Student: What surface does the binder cover on this target, a transferase?

Tutor: A patch of strands and loops where aromatic side chains lie among glycines and polar or charged residues. All the structures and outcomes here come from computation, with nothing measured experimentally.

Student: The target sequence is: MARLARRVQVENDFGEIMHYDRHTGGGFVSPHARVPESVPVGWGTYVEKGAVVGHGCRLGDGTWIDRDVVLGRDVRVGDNVRIAPEARVGDRARVGSGARVGRRVLVEAGAVVPPDEIVPDDATVRRRGGLRSGYDVAA

The binder is a nanobody, numbered sequentially rather than by an antibody scheme, and starts as: QLQLVESGGGLVQAGGSLRLSCTASGSTFSMGWFRQGPGKEREFVAVIYVKDGDTYYVDSVKGRFTISRDNAKNTLYLQMNSLKSEDTAVYYCAAITRPPPPRLYWGKGTRVTVSS

Predicted structure:
Amino acid sequence: MARLARRVQVENDFGEIMHYDRHTGGGFVSPHARVPESVPVGWGTYVEKGAVVGHGCRLGDGTWIDRDVVLGRDVRVGDNVRIAPEARVGDRARVGSGARVGRRVLVEAGAVVPPDEIVPDDATVRRRGGLRSGYDVAA
Amino acid sequence: QLQLVESGGGLVQAGGSLRLSCTASGSTFSMGWFRQGPGKEREFVAVIYVKDGDTYYVDSVKGRFTISRDNAKNTLYLQMNSLKSEDTAVYYCAAITRPPPPRLYWGKGTRVTVSS
Repeated sequence: MARLARRVQVENDFGEIMHYDRHTGGGFVSPHARVPESVPVGWGTYVEKGAVVGHGCRLGDGTWIDRDVVLGRDVRVGDNVRIAPEARVGDRARVGSGARVGRRVLVEAGAVVPPDEIVPDDATVRRRGGLRSGYDVAA
Repeated sequence: QLQLVESGGGLVQAGGSLRLSCTASGSTFSMGWFRQGPGKEREFVAVIYVKDGDTYYVDSVKGRFTISRDNAKNTLYLQMNSLKSEDTAVYYCAAITRPPPPRLYWGKGTRVTVSS
């Protein structure tokens, strides 16, 4: 019986043909990303080239994990999340549905990005309160 | 901004059938049905991918429910046969648009009640 992990072609809004493999959970993962087969990647979620996802993670539906993003172990990412290139999300962190995580953001292990939060480029999201360089709940 | 409009819910006896419809106001990449029963979390029911027509179902509805789509009308269907009381729920239409970025949209839901 043929597996559902066939290479898939998706035309983006710019007319470019992107190649992905179907993944557990219904999502699409670049052949140049590293996502364990056991990690569910939700329906309509895309994981771009260079991304690395640790074991025990769960990625929701309609989420976009851009190039070179690193997710640690046991990370929970909700629905409709955008994680911009080169962001790093530490072990056990949670990224709420609808959140927008900027480029090169560091989300510390165990930290929580609230639903719909906009985390600006280069910010650090700490596990417990207090301001760090560049981090702001509203910005 | 994608709008999803469901219809077709209602009251039906166990063993009966219903057909749900959902019309999308614009292009979609994939569409699906989810449901939330009384006191339960929302659960996946079925999805269809627009371009290749591939379908996926939760095990509890396989053989009883059929998802389909009329591409010309931009309309999603769920044919529900052999209904059980456990199928009682609000059924939500959902859609994903093409990247970048993909977005997940929800309809307002249509209620299905299956009586014994």

What does tyrosine in place of the binder's Ser30 do?

Tutor: The starting design has no reliable placement on the target, so Ser30 has no assignable contacts. The variant ranks worse than the parent, meaning the best design so far. Its placement is also uncertain, which leaves the loss unexplained.

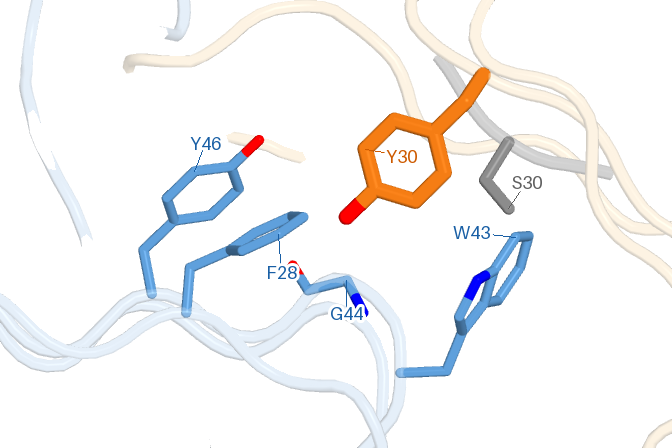
Tyrosine in place of Ser30, with the old side chain gray, the new one orange, and target residues Phe28, Trp43, Gly44 and Tyr46 blue. Only one of the repeated predictions is pictured each time, with dashes for its possible hydrogen bonds; the text follows the consensus of the predictions, so the two can differ.

Student: And glutamate in place of Asp52?

Tutor: Asp52 likewise has no known partner. The ranking is about the same, so the parent stays. Glutamate keeps the charge and adds reach, but the binder remains unsettled.

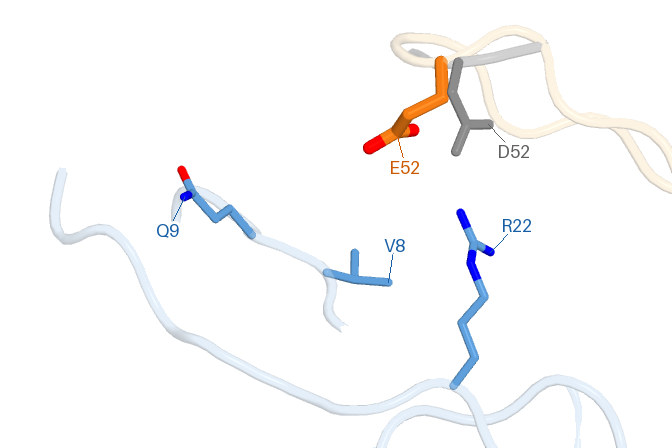
Glutamate in place of Asp52, with the target's Val8, Gln9 and Arg22.

Student: What about histidine in place of Ile96?

Tutor: Ile96's contacts are undefined in this parent. The predicted effect is negative. Histidine is more polar, but without a dependable pose no contact explains the result.

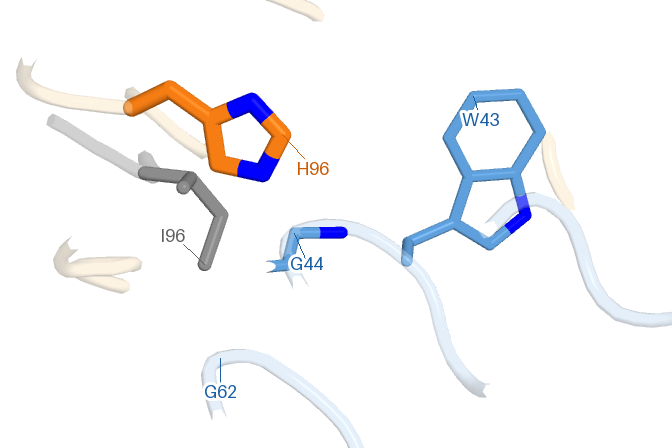
Histidine in place of Ile96, with the target's Trp43, Gly44 and Gly62.

Student: Suppose valine goes in place of Met31 and phenylalanine in place of Leu104?

Tutor: Neither original residue can be located against the target. The pair ranks worse. The pose stays uncertain, and neither substitution can be blamed individually.

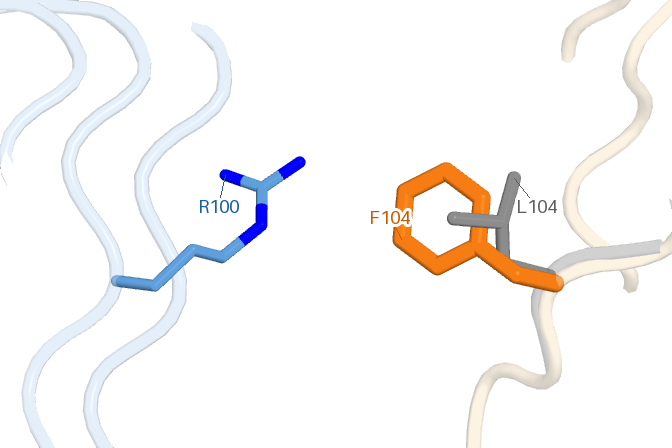
Phenylalanine in place of Leu104, with the target's Arg100 and the parent laid onto the new pose.

Student: How does glutamate in place of Asp54 fare?

Tutor: Asp54 has no trustworthy contacts to compare. The predicted effect is neutral, and the parent is retained. Glu54 makes no consistent contact with the target, which may be why its extra length matters little.

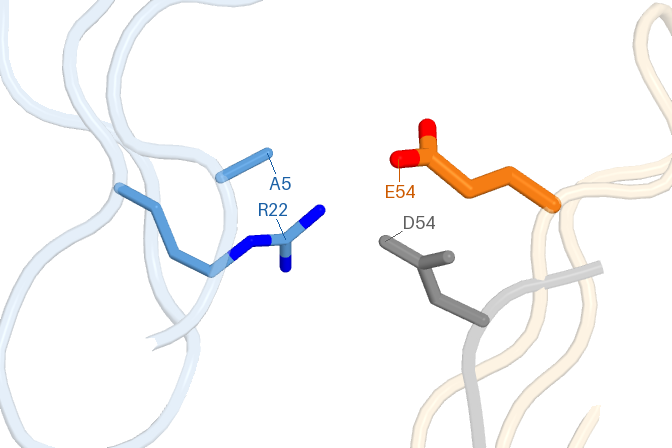
Glutamate in place of Asp54, with the target's Ala5 and Arg22.

Student: What of glycine in place of Pro99, together with arginine in place of Pro100?

Tutor: What these prolines touch is unresolved. This trial ranks worse and yields no clear pose. Removing both could loosen the loop, but their effects cannot be separated here.

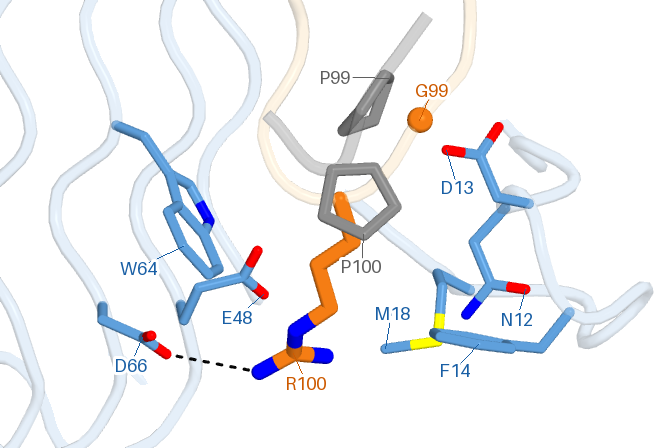
Glycine in place of Pro99 and arginine in place of Pro100, with target residues including Asn12, Glu48 and Trp64.

Student: And tyrosine in place of Gly32, with asparagine in place of Tyr56?

Tutor: Again the original contacts are unknown. The combination is predicted to bind more weakly. One position gains a ring and the other loses one, but the uncertain placement offers no explanation.

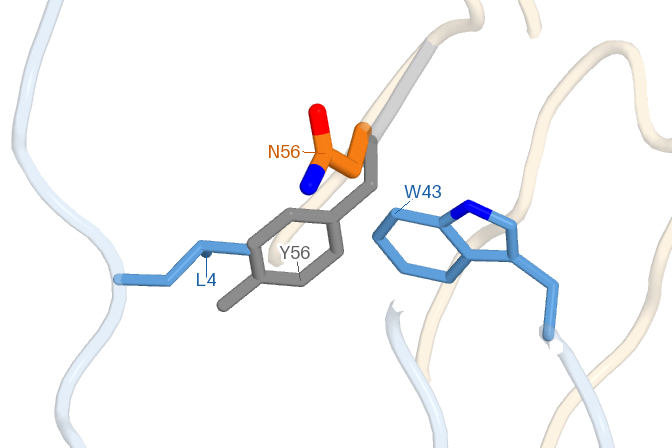
Asparagine in place of Tyr56, with the target's Leu4 and Trp43 and the parent laid onto the new pose.

Student: What happens with histidine in place of Arg103?

Tutor: Arg103 has no definable partner. The variant ranks better and becomes the parent. The binder now has a discernible pose, with His103 hydrogen bonding to the target's Arg82. Arginine may be repelled by that positive neighbor, whereas the shorter, mostly neutral histidine can accept a hydrogen bond from it.

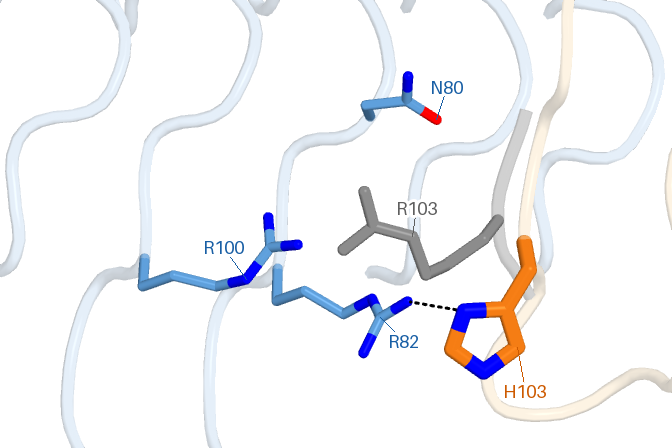
Histidine in place of Arg103, with the target's Asn80, Arg82 and Arg100.

Student: On that parent, what does threonine in place of Ile96 do?

Tutor: Ile96 rests against the target's Trp43 and Gly44. The predicted effect is negative, and the pose becomes uncertain again. Both threonine and histidine are more polar than isoleucine, suggesting that this position needs a hydrophobic surface.

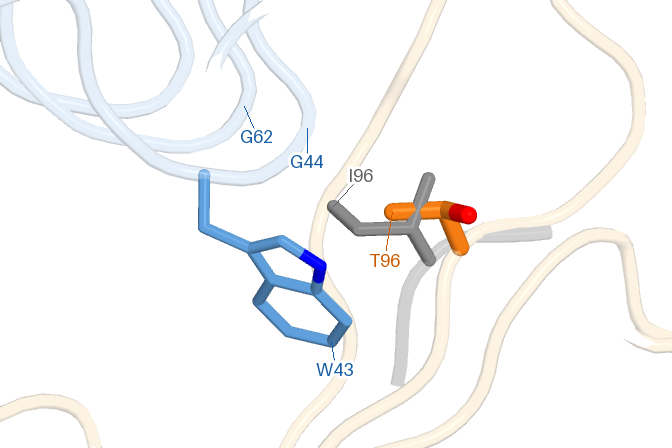
Threonine in place of Ile96, with the target's Trp43, Gly44 and Gly62.

Student: How about leucine in place of Phe29, along with glutamate in place of Asp52?

Tutor: Phe29 lies against the target's Val10 and Phe28, while Asp52 forms a salt bridge with its Arg22. The pair is predicted to bind more tightly, and both are carried forward.

Leu29 now meets the target's Tyr46, and Glu52 only grazes its Gln9. Elsewhere, His103 gains packing and a hydrogen bond with the target's Asn80, while the binder's Asp54 loses a salt bridge to the target's Arg6. The binder may be seating itself differently, with gains that outweigh the lost charge pairs. Neither substitution earns sole credit, since the neutral trial of Glu52 involves a different parent.

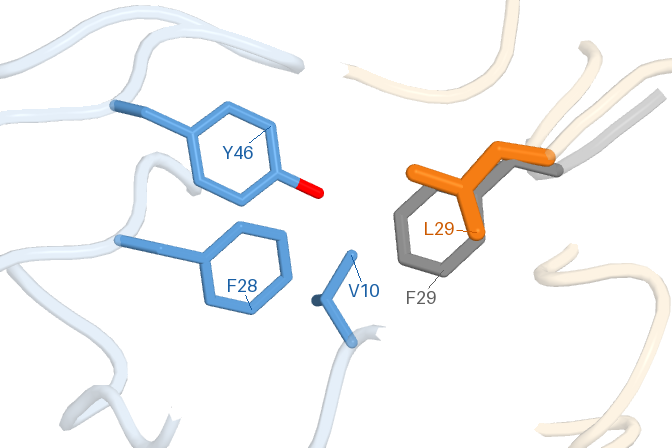
Leucine in place of Phe29, with the target's Val10, Phe28 and Tyr46.

Student: What about glycine in place of Pro99 by itself?

Tutor: Pro99 sits against the target's Val10 and Tyr46. The variant ranks far better and becomes the parent. The backbone of Gly99 hydrogen bonds to Tyr46. The binder's Leu29 gains contact with the target's Phe28, and its Tyr49 and Glu52 with the target's Leu4. Meanwhile Ile96 leaves the target's Gly44, and Pro100 leaves its Asn12.

Glycine offers flexibility and a backbone NH that proline lacks, which probably lets the loop fit better. Its poorer showing alongside Arg100 could reflect that arginine or the different parent.

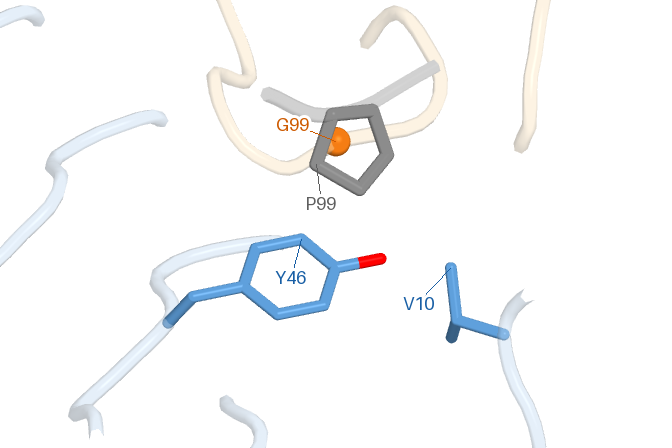
Glycine in place of Pro99, with the target's Val10 and Tyr46.

Student: And tryptophan in place of Ala94?

Tutor: Ala94 touches the target's Trp43. The predicted effect is strongly negative, and no reliable pose remains. The large ring probably takes up the space that Trp43 needs.

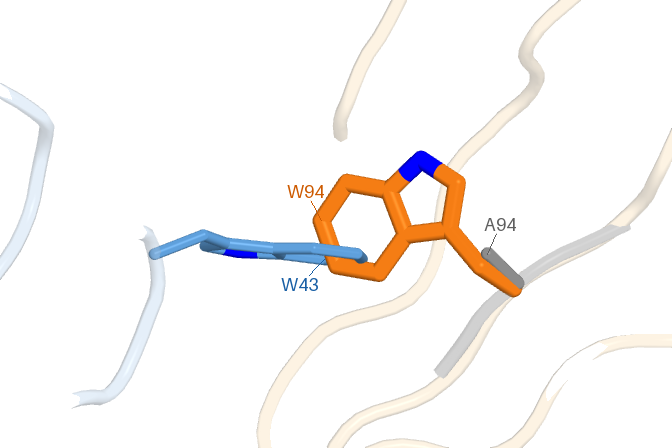
Tryptophan in place of Ala94, with the target's Trp43 and the variant laid onto the parent's pose.

Student: What does glutamate in place of Pro100 do?

Tutor: Pro100 nestles against the target's Tyr46 and Trp64. This variant is predicted to bind far more weakly, and its placement is unresolved. A rigid, nonpolar ring likely suits these aromatics better than a flexible, charged chain, which also fits the trial containing arginine here.

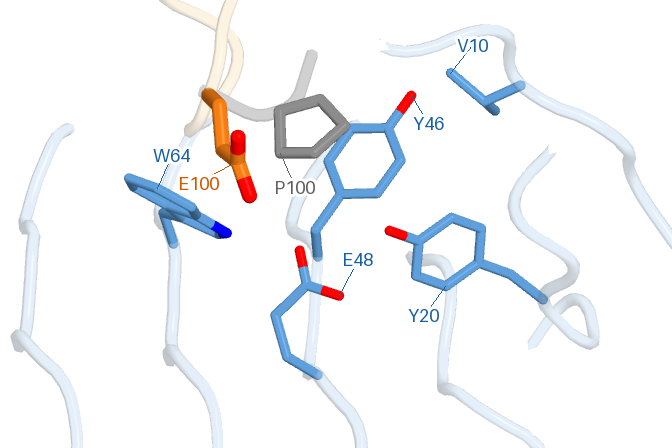
Glutamate in place of Pro100, with target residues including Tyr46, Glu48 and Trp64 and the variant laid onto the parent's pose.

Student: How does alanine in place of Gly32 fare?

Tutor: Gly32 just brushes the target's Trp43. Alanine ranks far worse, with no dependable pose. Even a methyl group may crowd Trp43 or disturb the binder locally. The paired trial with tyrosine here is consistent with that, though it cannot establish it.

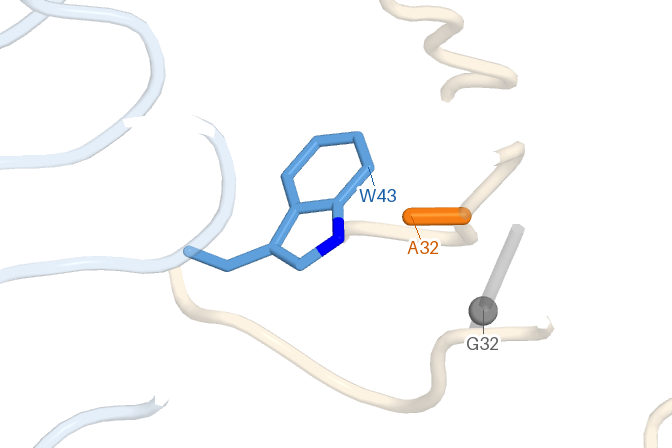
Alanine in place of Gly32, with the target's Trp43.

Student: And leucine in place of His103?

Tutor: His103 leans on the target's Asn80 and hydrogen bonds to it. The predicted effect is strongly negative, and the binder loses its defined placement. Leucine's side chain cannot hydrogen bond. Since arginine also ranks below histidine, a compact, polar, mostly neutral residue seems to fit here.

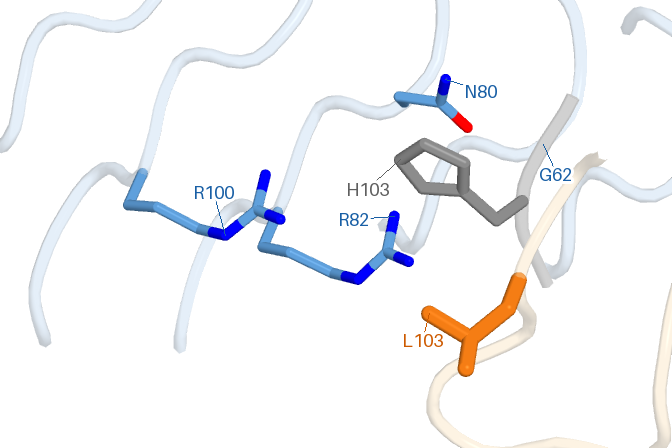
Leucine in place of His103, with the target's Gly62, Asn80, Arg82 and Arg100.

Student: Which design is best overall?

Tutor: The one carrying Leu29, Glu52, Gly99 and His103. It ranks far better than the start, and its interface is predicted with confidence.

Its sequence is: QLQLVESGGGLVQAGGSLRLSCTASGSTLSMGWFRQGPGKEREFVAVIYVKEGDTYYVDSVKGRFTISRDNAKNTLYLQMNSLKSEDTAVYYCAAITRGPPPHLYWGKGTRVTVSS

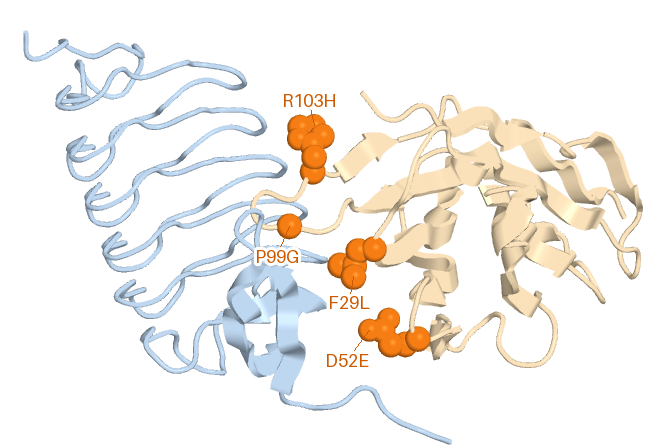
The whole final complex, with the target pale blue, the binder pale orange and the side chains that differ from the start as orange spheres.

Student: So what does this target want from a binder?

Tutor: The predictions favor a largely hydrophobic cradle for the target's Trp43, formed by the binder's Phe34, Val47, Ala94, Ile96 and Leu104, with a hydrogen bond from Ser30 and room left by Gly32.

They also favor a loop with flexible Gly99 followed by prolines at 100 to 102, which together cover the target's Tyr46 and Trp64. His103 and the backbone of Leu104 then hydrogen bond to the target's Asn80. The binder's Leu29 meets the target's Phe28, and its Tyr49, Glu52, Asp54 and Tyr56 gather around the target's Leu4, though their individual worth is less clear.

The predictions argue against added bulk at binder positions 32 and 94, polar residues at 96, charge at 100, and arginine or leucine at 103.